# Side-chain replacements in a nanobody designed against Nocardia NIPSNAP

The target is NIPSNAP from Nocardia.

Target sequence: MTTTVTVIDEIAVPRERVEEWSRRWRSDYLPGAGDRGMRVIRQCRGFTSADTVTLLIQWELPGIYEFYRMRAAAGADDGVSRFWQWTDSLAVARSRRVLEEVR

Starting nanobody, numbered sequentially along the chain: EVQLVESGGGLVQPGGSLRLSCAASGFTFDLSDGIGWVRRAPGKGEELVARISLGFGTTSYADSVKGRFTISADISKNTAYLQMNSLRVEDTAVYYCAKSNYGYFRSLSLLDYWGQGTLVTVSS

Here is the predicted structure of the unmutated complex.
Amino acid sequence: MTTTVTVIDEIAVPRERVEEWSRRWRSDYLPGAGDRGMRVIRQCRGFTSADTVTLLIQWELPGIYEFYRMRAAAGADDGVSRFWQWTDSLAVARSRRVLEEVR
Amino acid sequence: EVQLVESGGGLVQPGGSLRLSCAASGFTFDLSDGIGWVRRAPGKGEELVARISLGFGTTSYADSVKGRFTISADISKNTAYLQMNSLRVEDTAVYYCAKSNYGYFRSLSLLDYWGQGTLVTVSS
């Protein structure tokens, strides 16, 4: 019905908090994201030796309807809200790109 | 040719309410955008008072306005809003709408495009 949606999350965190953030992302966020229809395509980490490291997570969803349904479900989930509030207590910045795949 | 145009400012008494609007021109807001409201009070620096991530669907506020201000956006109308309730004299400022590639950010340097501002005066 619709074109595949690519979601790209970038999370800029202090270098000393990278392992902690990654561990809690994997344990507290990732399973729920999967249940909401987000499939992990790749994970990347910046090469920088600076005090801030950017973590990149690429997700895929089947279409834009599934993206809106996922966002609504995430907004209704207190666990998701607490995870992002915790992230924002330590992150320098974060972004989410929502993109349509080009054939 | 990208423009953000604020409206809805004016004179209001303490305890009153105003709703600011921010219309995008030359581009369309989309799910990758972050939008913020920044205010500049006389003799003071810039303060990011509210921000919204369209991709994450999250909002955040400065402590000075938390519970009184609400940011929102309507992509179909290409417009963002700031609902300001329980206004105080110290809320008097020029209010700017700004666009960012980030849904959350600690620094105003991450705001890419700025509007011209709309004046809000809170006075008895």
């Amino acid at each position: 019905m619709t074109t595949t949606v690519t979601v790209i999350d970038e999370i800029a965190v202090p270098r000393e908090r990278v392992e902690e953030w990654s561990r809690r992302w994997r344990s507290d966020y990732l399973p729920g994201a999967g249940d909401r229809g987000m499939r992990v395509i790749r994970q990347c980490r910046g090469f920088t030796s600076a005090d801030t490291v950017t973590l990149l997570i690429q997700w895929e969803l089947p279409g834009i309807y599934e993206f809106y349904r996922m966002r609504a479900a995430a907004g209704a989930d207190d666990g998701v809200s607490r995870f992002w509030q915790w992230t924002d207590s330590l992150a320098v910045a974060r972004s989410r790109r929502v993109l349509e795949e080009v054939r | 040719e990208v423009q953000l145009v604020e409206s809805g400012g004016g004179l209001v008494q303490p305890g009153g309410s105003l709703r600011l609007s921010c219309a995008a021109s030359g581009f369309t807001f989309d799910l990758s955008d972050g939008i913020g409201w920044v205010r500049r009070a006389p003799g003071k620096g810039e303060e990011l008072v509210a921000r919204i991530s369209l991709g994450f669907g999250t909002t955040s506020y400065a402590d000075s306005v938390k519970g009184r201000f609400t940011i929102s956006a309507d992509i179909s109308k290409n417009t963002a809003y700031l609902q300001m309730n329980s206004l105080r004299v110290e809320d008097t400022a020029v209010y700017y709408c700004a666009k960012s590639n980030y849904g959350y950010f600690r620094s105003l340097s991450l705001l890419d495009y700025w509007g011209q501002g709309t004046l809000v005066t809170v006075s008895s």

All structures and effects on binding described here come from computational prediction, not from laboratory measurement.

## F56D

There is reason to expect that F56D makes binding much weaker than in the starting design, which serves as the first baseline. F56, in the binder's CDR2 loop, rests against target D9, W84, R94, S95 and R96. With aspartate there, the nanobody cannot be placed reliably on the target. The replacement removes a broad nonpolar ring and would bring a negative charge near target D9, and either could contribute.

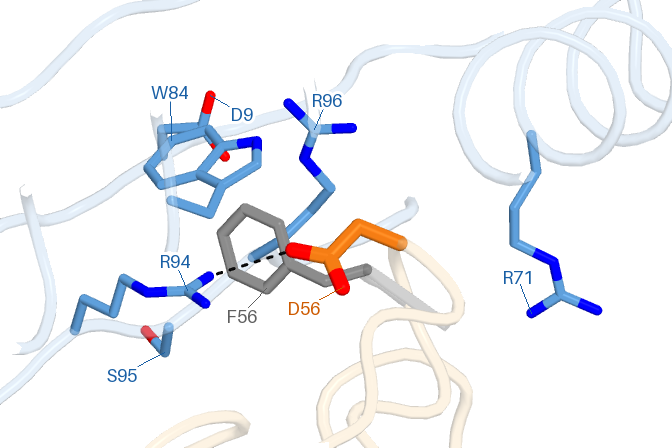
F56D is shown with target D9, W84 and R94 to R96, with the old side chain gray, the new one orange and target residues blue. Here and below, any dashes link polar atoms that lie close in one sampled model; a bond that most other predictions lack is treated as absent in the text.

## L54I

Here L54I is examined, and predicted binding is greatly diminished. L54 in CDR2 hydrogen-bonds through its backbone to target R71, whereas the variant has no well-defined bound position. Isoleucine keeps the same backbone groups but branches closer to the main chain, which may disfavor the loop shape that presents them.

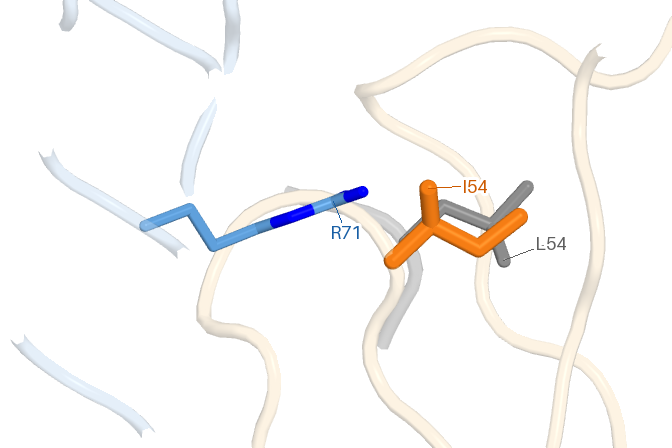
L54I is shown beside target R71.

## L54D

Taken alone, the L54D variant is expected to bind far less tightly than the baseline. Aspartate could in principle add a salt bridge to the backbone bond with target R71, but no dependable complex emerges. Together with L54I, this suggests that leucine's particular shape supports the loop.

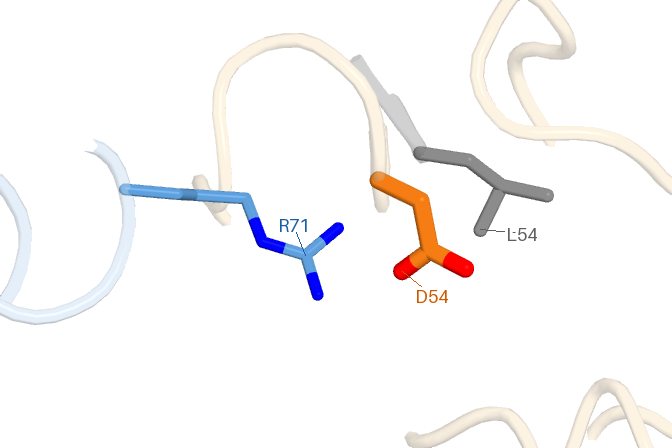
L54D is shown beside target R71.

## L31N

In the L31N variant, the modelled interaction is greatly weakened. L31 in CDR1 nestles against a hydrophobic patch formed by target F67, Y68 and V98. Asparagine leaves the binding geometry uncertain, plausibly because burying its polar amide there would cost hydrogen bonds to water with little in return.

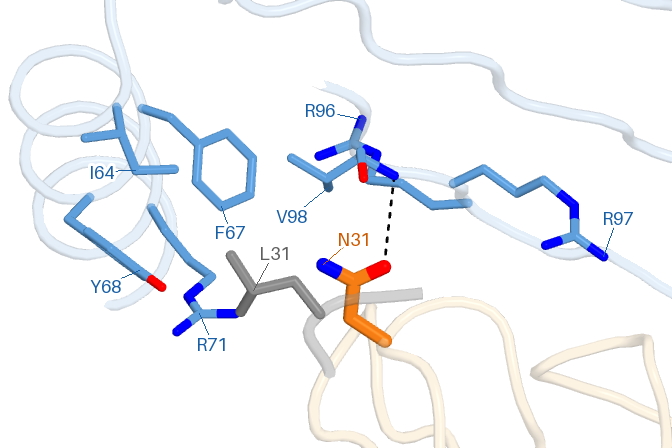
L31N is shown among target residues including F67, Y68 and V98.

## F56Q

Introduced into this binder, F56Q is a major setback for predicted binding. The ring's packing around target W84 and R94 to R96 gives way to an unresolved interface. Because glutamine is neutral, charge repulsion alone is unlikely to explain this position's sensitivity.

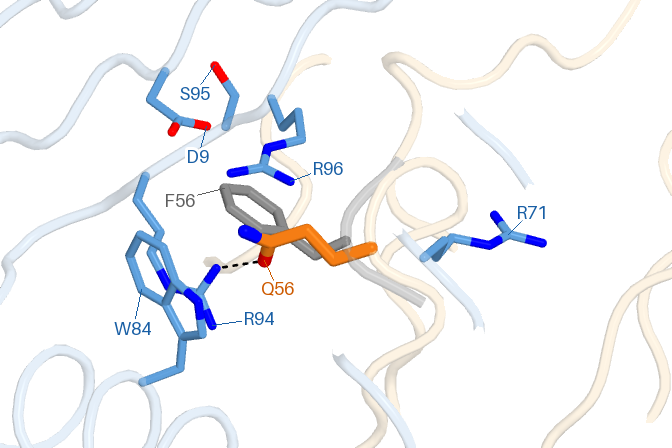
F56Q is shown with target D9, R71, W84 and R94 to R96.

## L31M

When L31M is introduced, the complex is computed to be much weaker. Methionine is hydrophobic, yet no convincing arrangement replaces leucine's fit against target F67, Y68 and V98. The patch may need a compact, branched shape that a longer, more flexible side chain cannot supply.

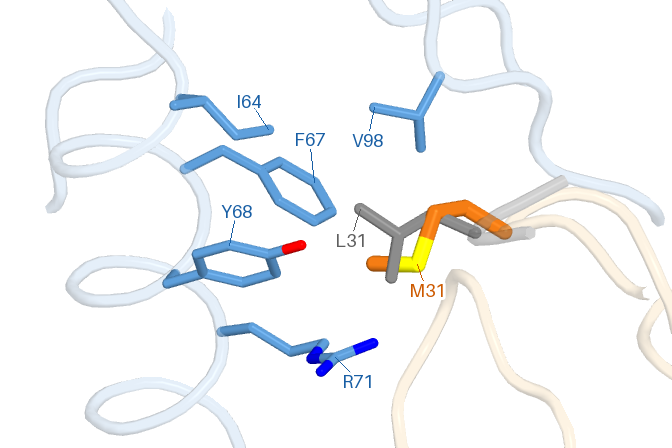
L31M is shown with target I64, F67, Y68, R71 and V98.

## G55L

There is reason to expect that G55L makes binding much weaker. G55 in CDR2 only grazes target F67, R71, R96 and V98, and with leucine the nanobody finds no clear docking position. Light contact need not mean spare room: the site may be too tight, or the loop may require backbone angles that glycine adopts most easily.

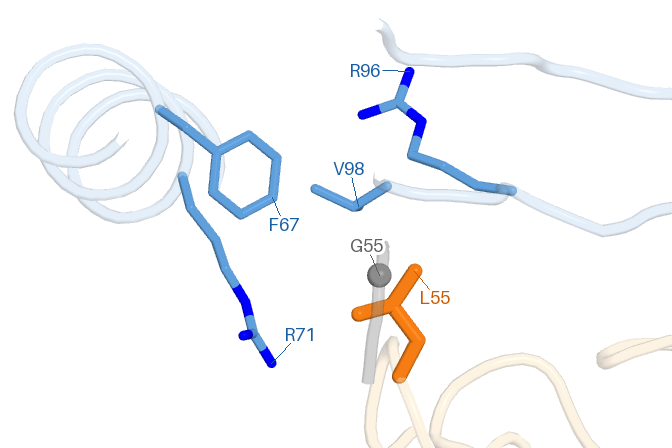
G55L is shown with target F67, R71, R96 and V98.

## N101Y

Here the replacement is N101Y, which diminishes predicted binding. N101 in CDR3 makes only glancing contact with target S95, and the tyrosine variant has no reliable bound structure. A rigid aromatic ring may fit poorly, although the sparse original contact does little to explain the loss.

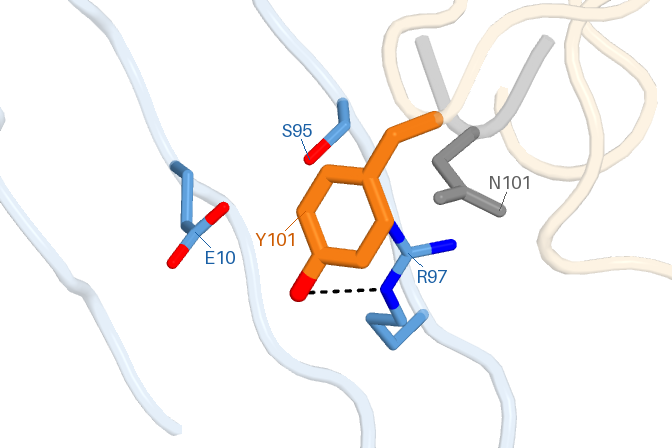
N101Y is shown with target E10, S95 and R97.

## F56E

On its own, the F56E variant is predicted to bind far less tightly than the baseline. Phenylalanine lies against target D9, W84 and R94 to R96, whereas glutamate yields no trustworthy placement. Even with target arginines nearby, a negative charge appears unable to substitute for the ring's packing.

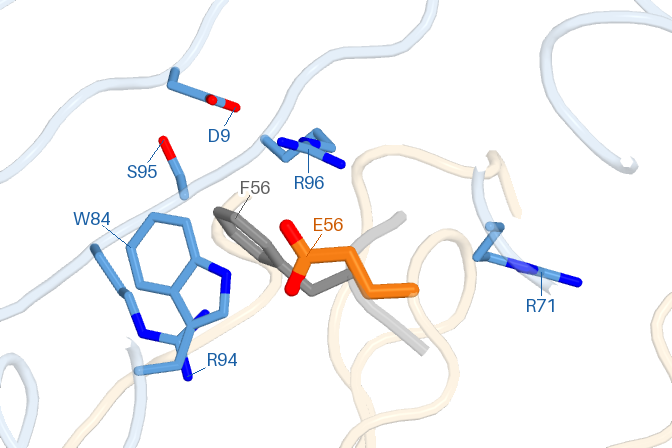
F56E is laid onto the earlier design's pose, with target D9, R71, W84 and R94 to R96.

## N101R

In the N101R variant, the predicted interaction is strengthened. Where asparagine merely brushes target S95, the longer, positively charged arginine forms a salt bridge with target E10. Binder Y104 also gains packing against target V92. The new charge lies close to target R97, but the gains apparently outweigh any repulsion. N101R is carried forward in the baseline.

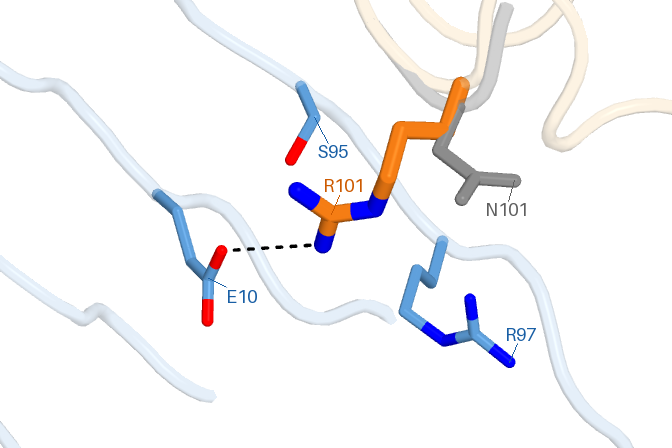
N101R is shown with target E10, S95 and R97.

## G103R

Introduced into the N101R baseline, G103R is a large setback for modelled binding. G103 in CDR3 forms a main-chain hydrogen bond with the backbone of target R94, part of a strand. With arginine, the binding mode becomes uncertain. Backbone pairing requires a close approach, which a long side chain may obstruct.

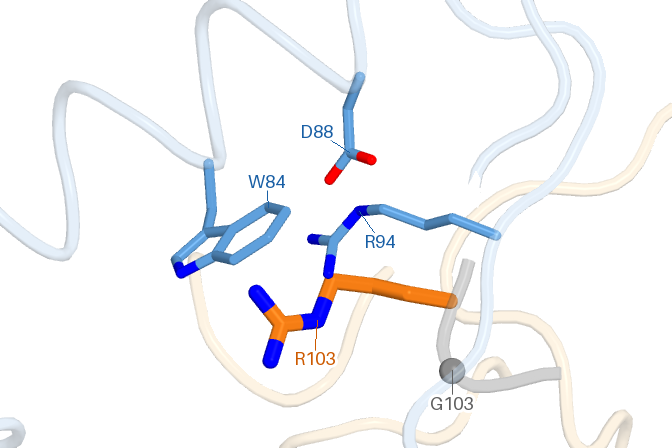
G103R is shown with target W84, D88 and R94.

## F56W

When F56W is introduced, the predicted complex is much weaker. Tryptophan preserves aromatic character, but no dependable fit reproduces phenylalanine's contacts with target D9, W84 and R94 to R96. The site appears to select for ring size and shape as well as hydrophobicity.

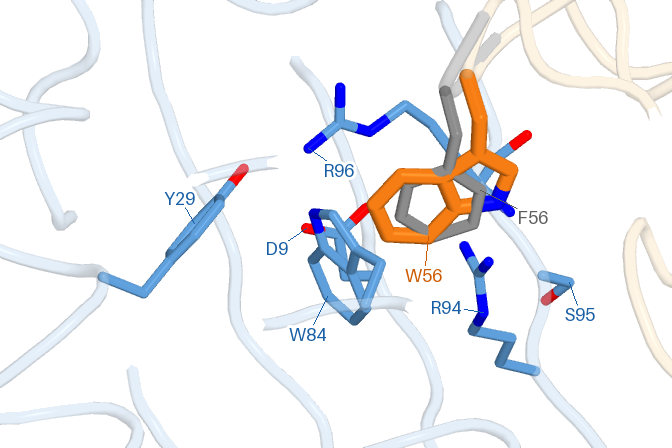
F56W is shown with target D9, Y29, W84 and R94 to R96.

## Y102A

There is reason to expect that Y102A makes binding weaker. Y102 in CDR3 lies along target A93, R94 and S95, whereas alanine scarcely reaches the latter two. Binder R101 also loses its salt bridge to target E10, and target V92 loses both its packing with binder Y104 and its backbone bond with binder R106. The tyrosine may therefore help position the surrounding loop.

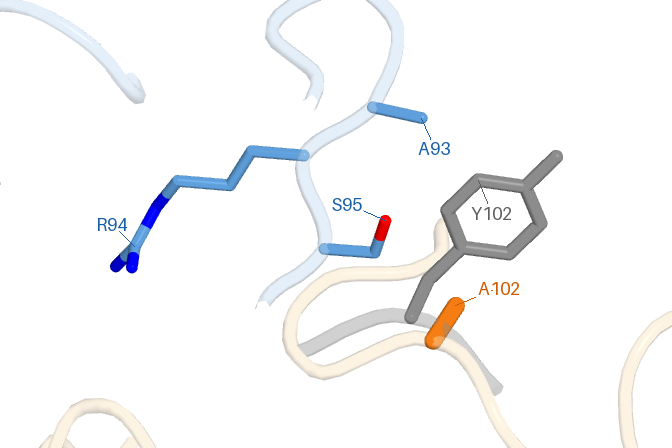
Y102A is shown with target A93, R94 and S95.

## F105Y

Here F105Y is examined, and predicted binding is enhanced. Both rings at this CDR3 position only skim target V92 and A93, and binder Y102 loses its packing against target R94, so the contacts do not explain the gain. The added hydroxyl may simply suit a partly exposed position. F105Y joins N101R in the baseline.

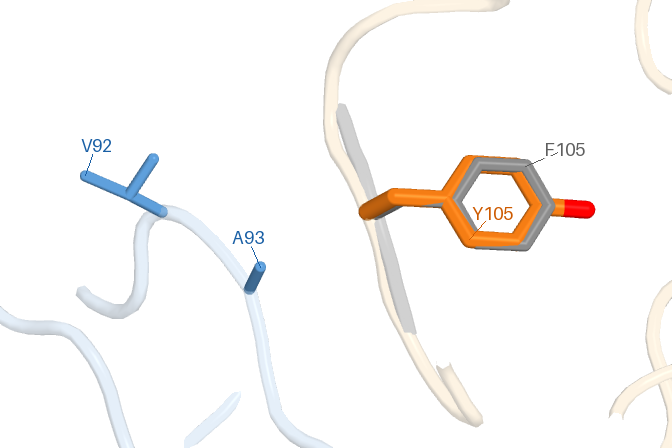
F105Y is shown with target V92 and A93.

## R101F

Taken alone, R101F is expected to leave the nanobody binding less tightly than the baseline. The salt bridge to target E10 disappears, leaving only faint contact between phenylalanine and target S95. As with the earlier tyrosine, aromatic bulk seems to offer little here, which supports a role for arginine's charge and reach.

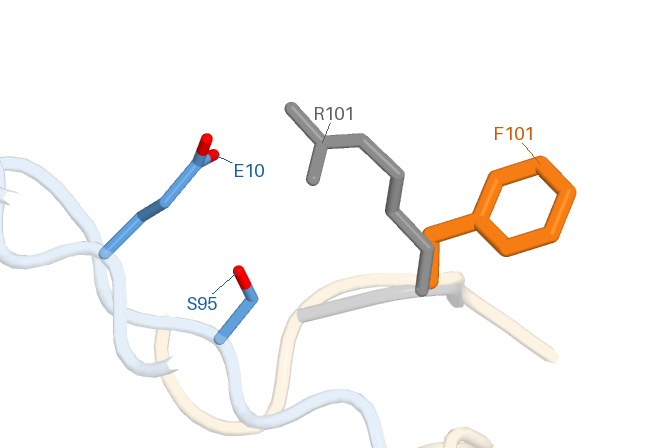
R101F is shown with target E10 and S95.

## I52L

In the I52L variant, the computed interaction is strengthened. Neither side chain at this CDR2 position makes a persistent target contact, and binder Y104 loses its packing against target V92. The contacts leave the gain unexplained, although leucine might better support the loop from within the nanobody. The baseline becomes I52L/N101R/F105Y.

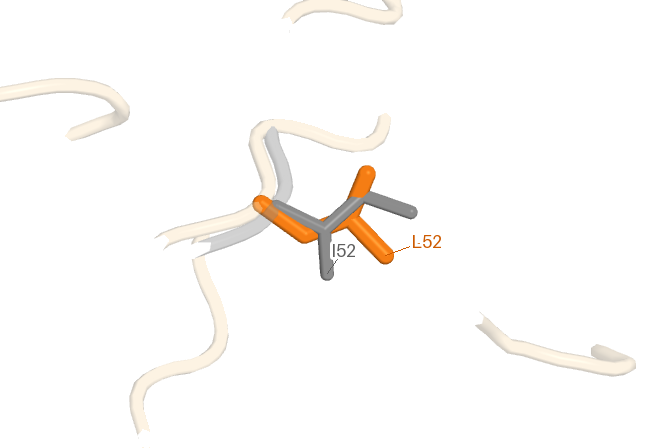
I52L is shown with no target residue close enough to be drawn.

## F56W in the I52L/N101R/F105Y background

Introduced into this baseline, F56W is again a major setback for predicted binding. This time tryptophan can be placed against target W84 and R94 to R96, but it lacks phenylalanine's contact with target D9. Binder T58, which in this baseline rests on target W84 and hydrogen-bonds to target R94, loses both interactions. The larger ring may disturb this neighbor, and new packing between binder Y104 and target A93 does not appear to compensate.

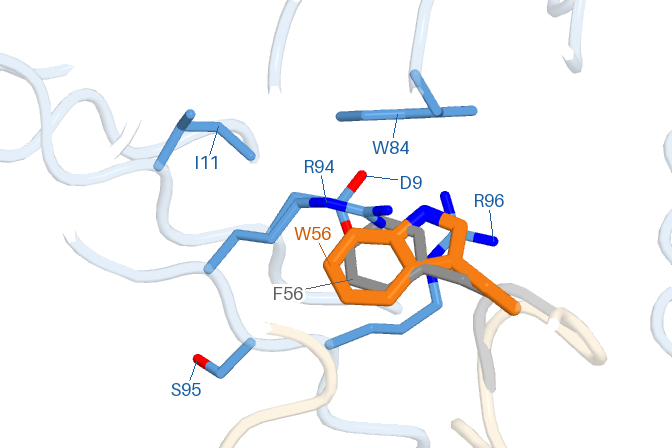
F56W is shown with target D9, I11, W84 and R94 to R96.

## Y104H

When Y104H is introduced, the modelled complex is much weaker. Like tyrosine, histidine at this CDR3 position sits against target D88 and R94 and hydrogen-bonds to the backbone of each. Elsewhere, binder T58 loses its packing against target W84. That change hardly explains so large an effect, but the smaller, more polar ring may make the retained contacts less favorable.

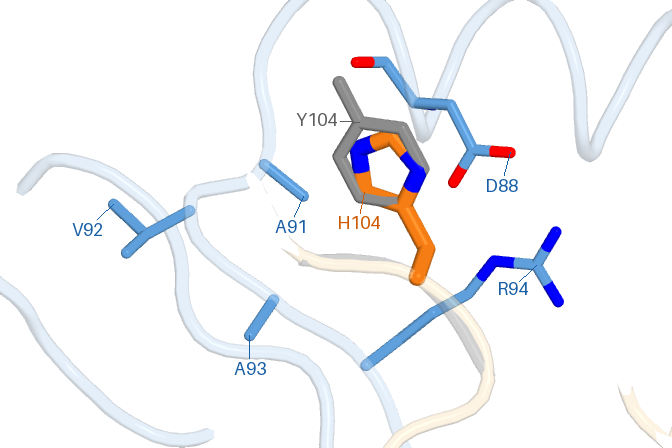
Y104H is shown with target D88 and A91 to R94.

## G55Y

There is reason to expect that G55Y makes binding much weaker. Tyrosine turns glycine's light contacts with target F67, R71, R96 and V98 into packing, and its backbone hydrogen-bonds to target R71. Binder D30 gains a salt bridge and binder S32 a hydrogen bond with target R97, while binder Y102 gains a hydrogen bond to target E10.

However, binder L31 loses its hold on target F67, Y68 and V98. Tyrosine appears to compete with that leucine for the same patch, and the new contacts seem to be worth less than those they displace. The baseline keeps G55.

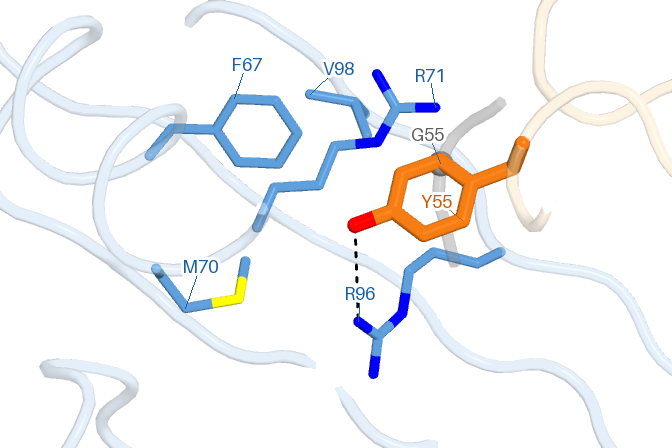
G55Y is shown with target F67, M70, R71, R96 and V98.

## The resulting design and the target's preferences

The best design overall is I52L/N101R/F105Y, which is predicted to bind far better than the starting nanobody and has a confidently modelled interface.

Final sequence: EVQLVESGGGLVQPGGSLRLSCAASGFTFDLSDGIGWVRRAPGKGEELVARLSLGFGTTSYADSVKGRFTISADISKNTAYLQMNSLRVEDTAVYYCAKSRYGYYRSLSLLDYWGQGTLVTVSS

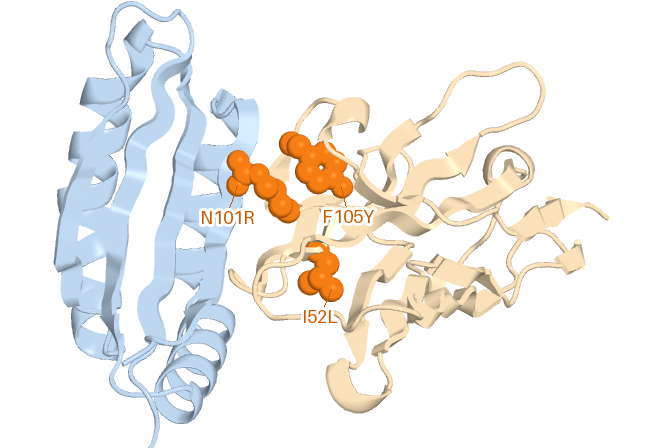
The whole final complex is shown with the target pale blue, the binder pale orange and the side chains that differ from the start as orange spheres.

The predictions favor a binder with closely fitted hydrophobic anchors: L31 on target F67, Y68 and V98, and F56 against target D9, W84 and R94 to R96. Around them, binder S32 bonds to the backbone of target V98, and binder T58 engages target W84 and R94. CDR2 fares best with leucine at 54, whose backbone bonds to target R71, and glycine at 55.

In CDR3, the predictions favor Y102, G103 and Y104, whose rings and backbone lie along the target strand around R94, while binder R106 bonds to the backbone of target D88, S89 and A91. Arginine is preferred at binder position 101, probably because it can reach target E10, although that salt bridge is not among the final model's established contacts. Binder L52 and Y105 are favored for reasons the contacts do not reveal.

The predictions argue against polar replacements at the anchors, aspartate at 54, bulky side chains at 55 or 103, aromatic rings at 101 and truncation at 102. They also disfavor the seemingly conservative L31M, L54I, F56W and Y104H, suggesting that this target selects for side-chain shape as well as chemical class.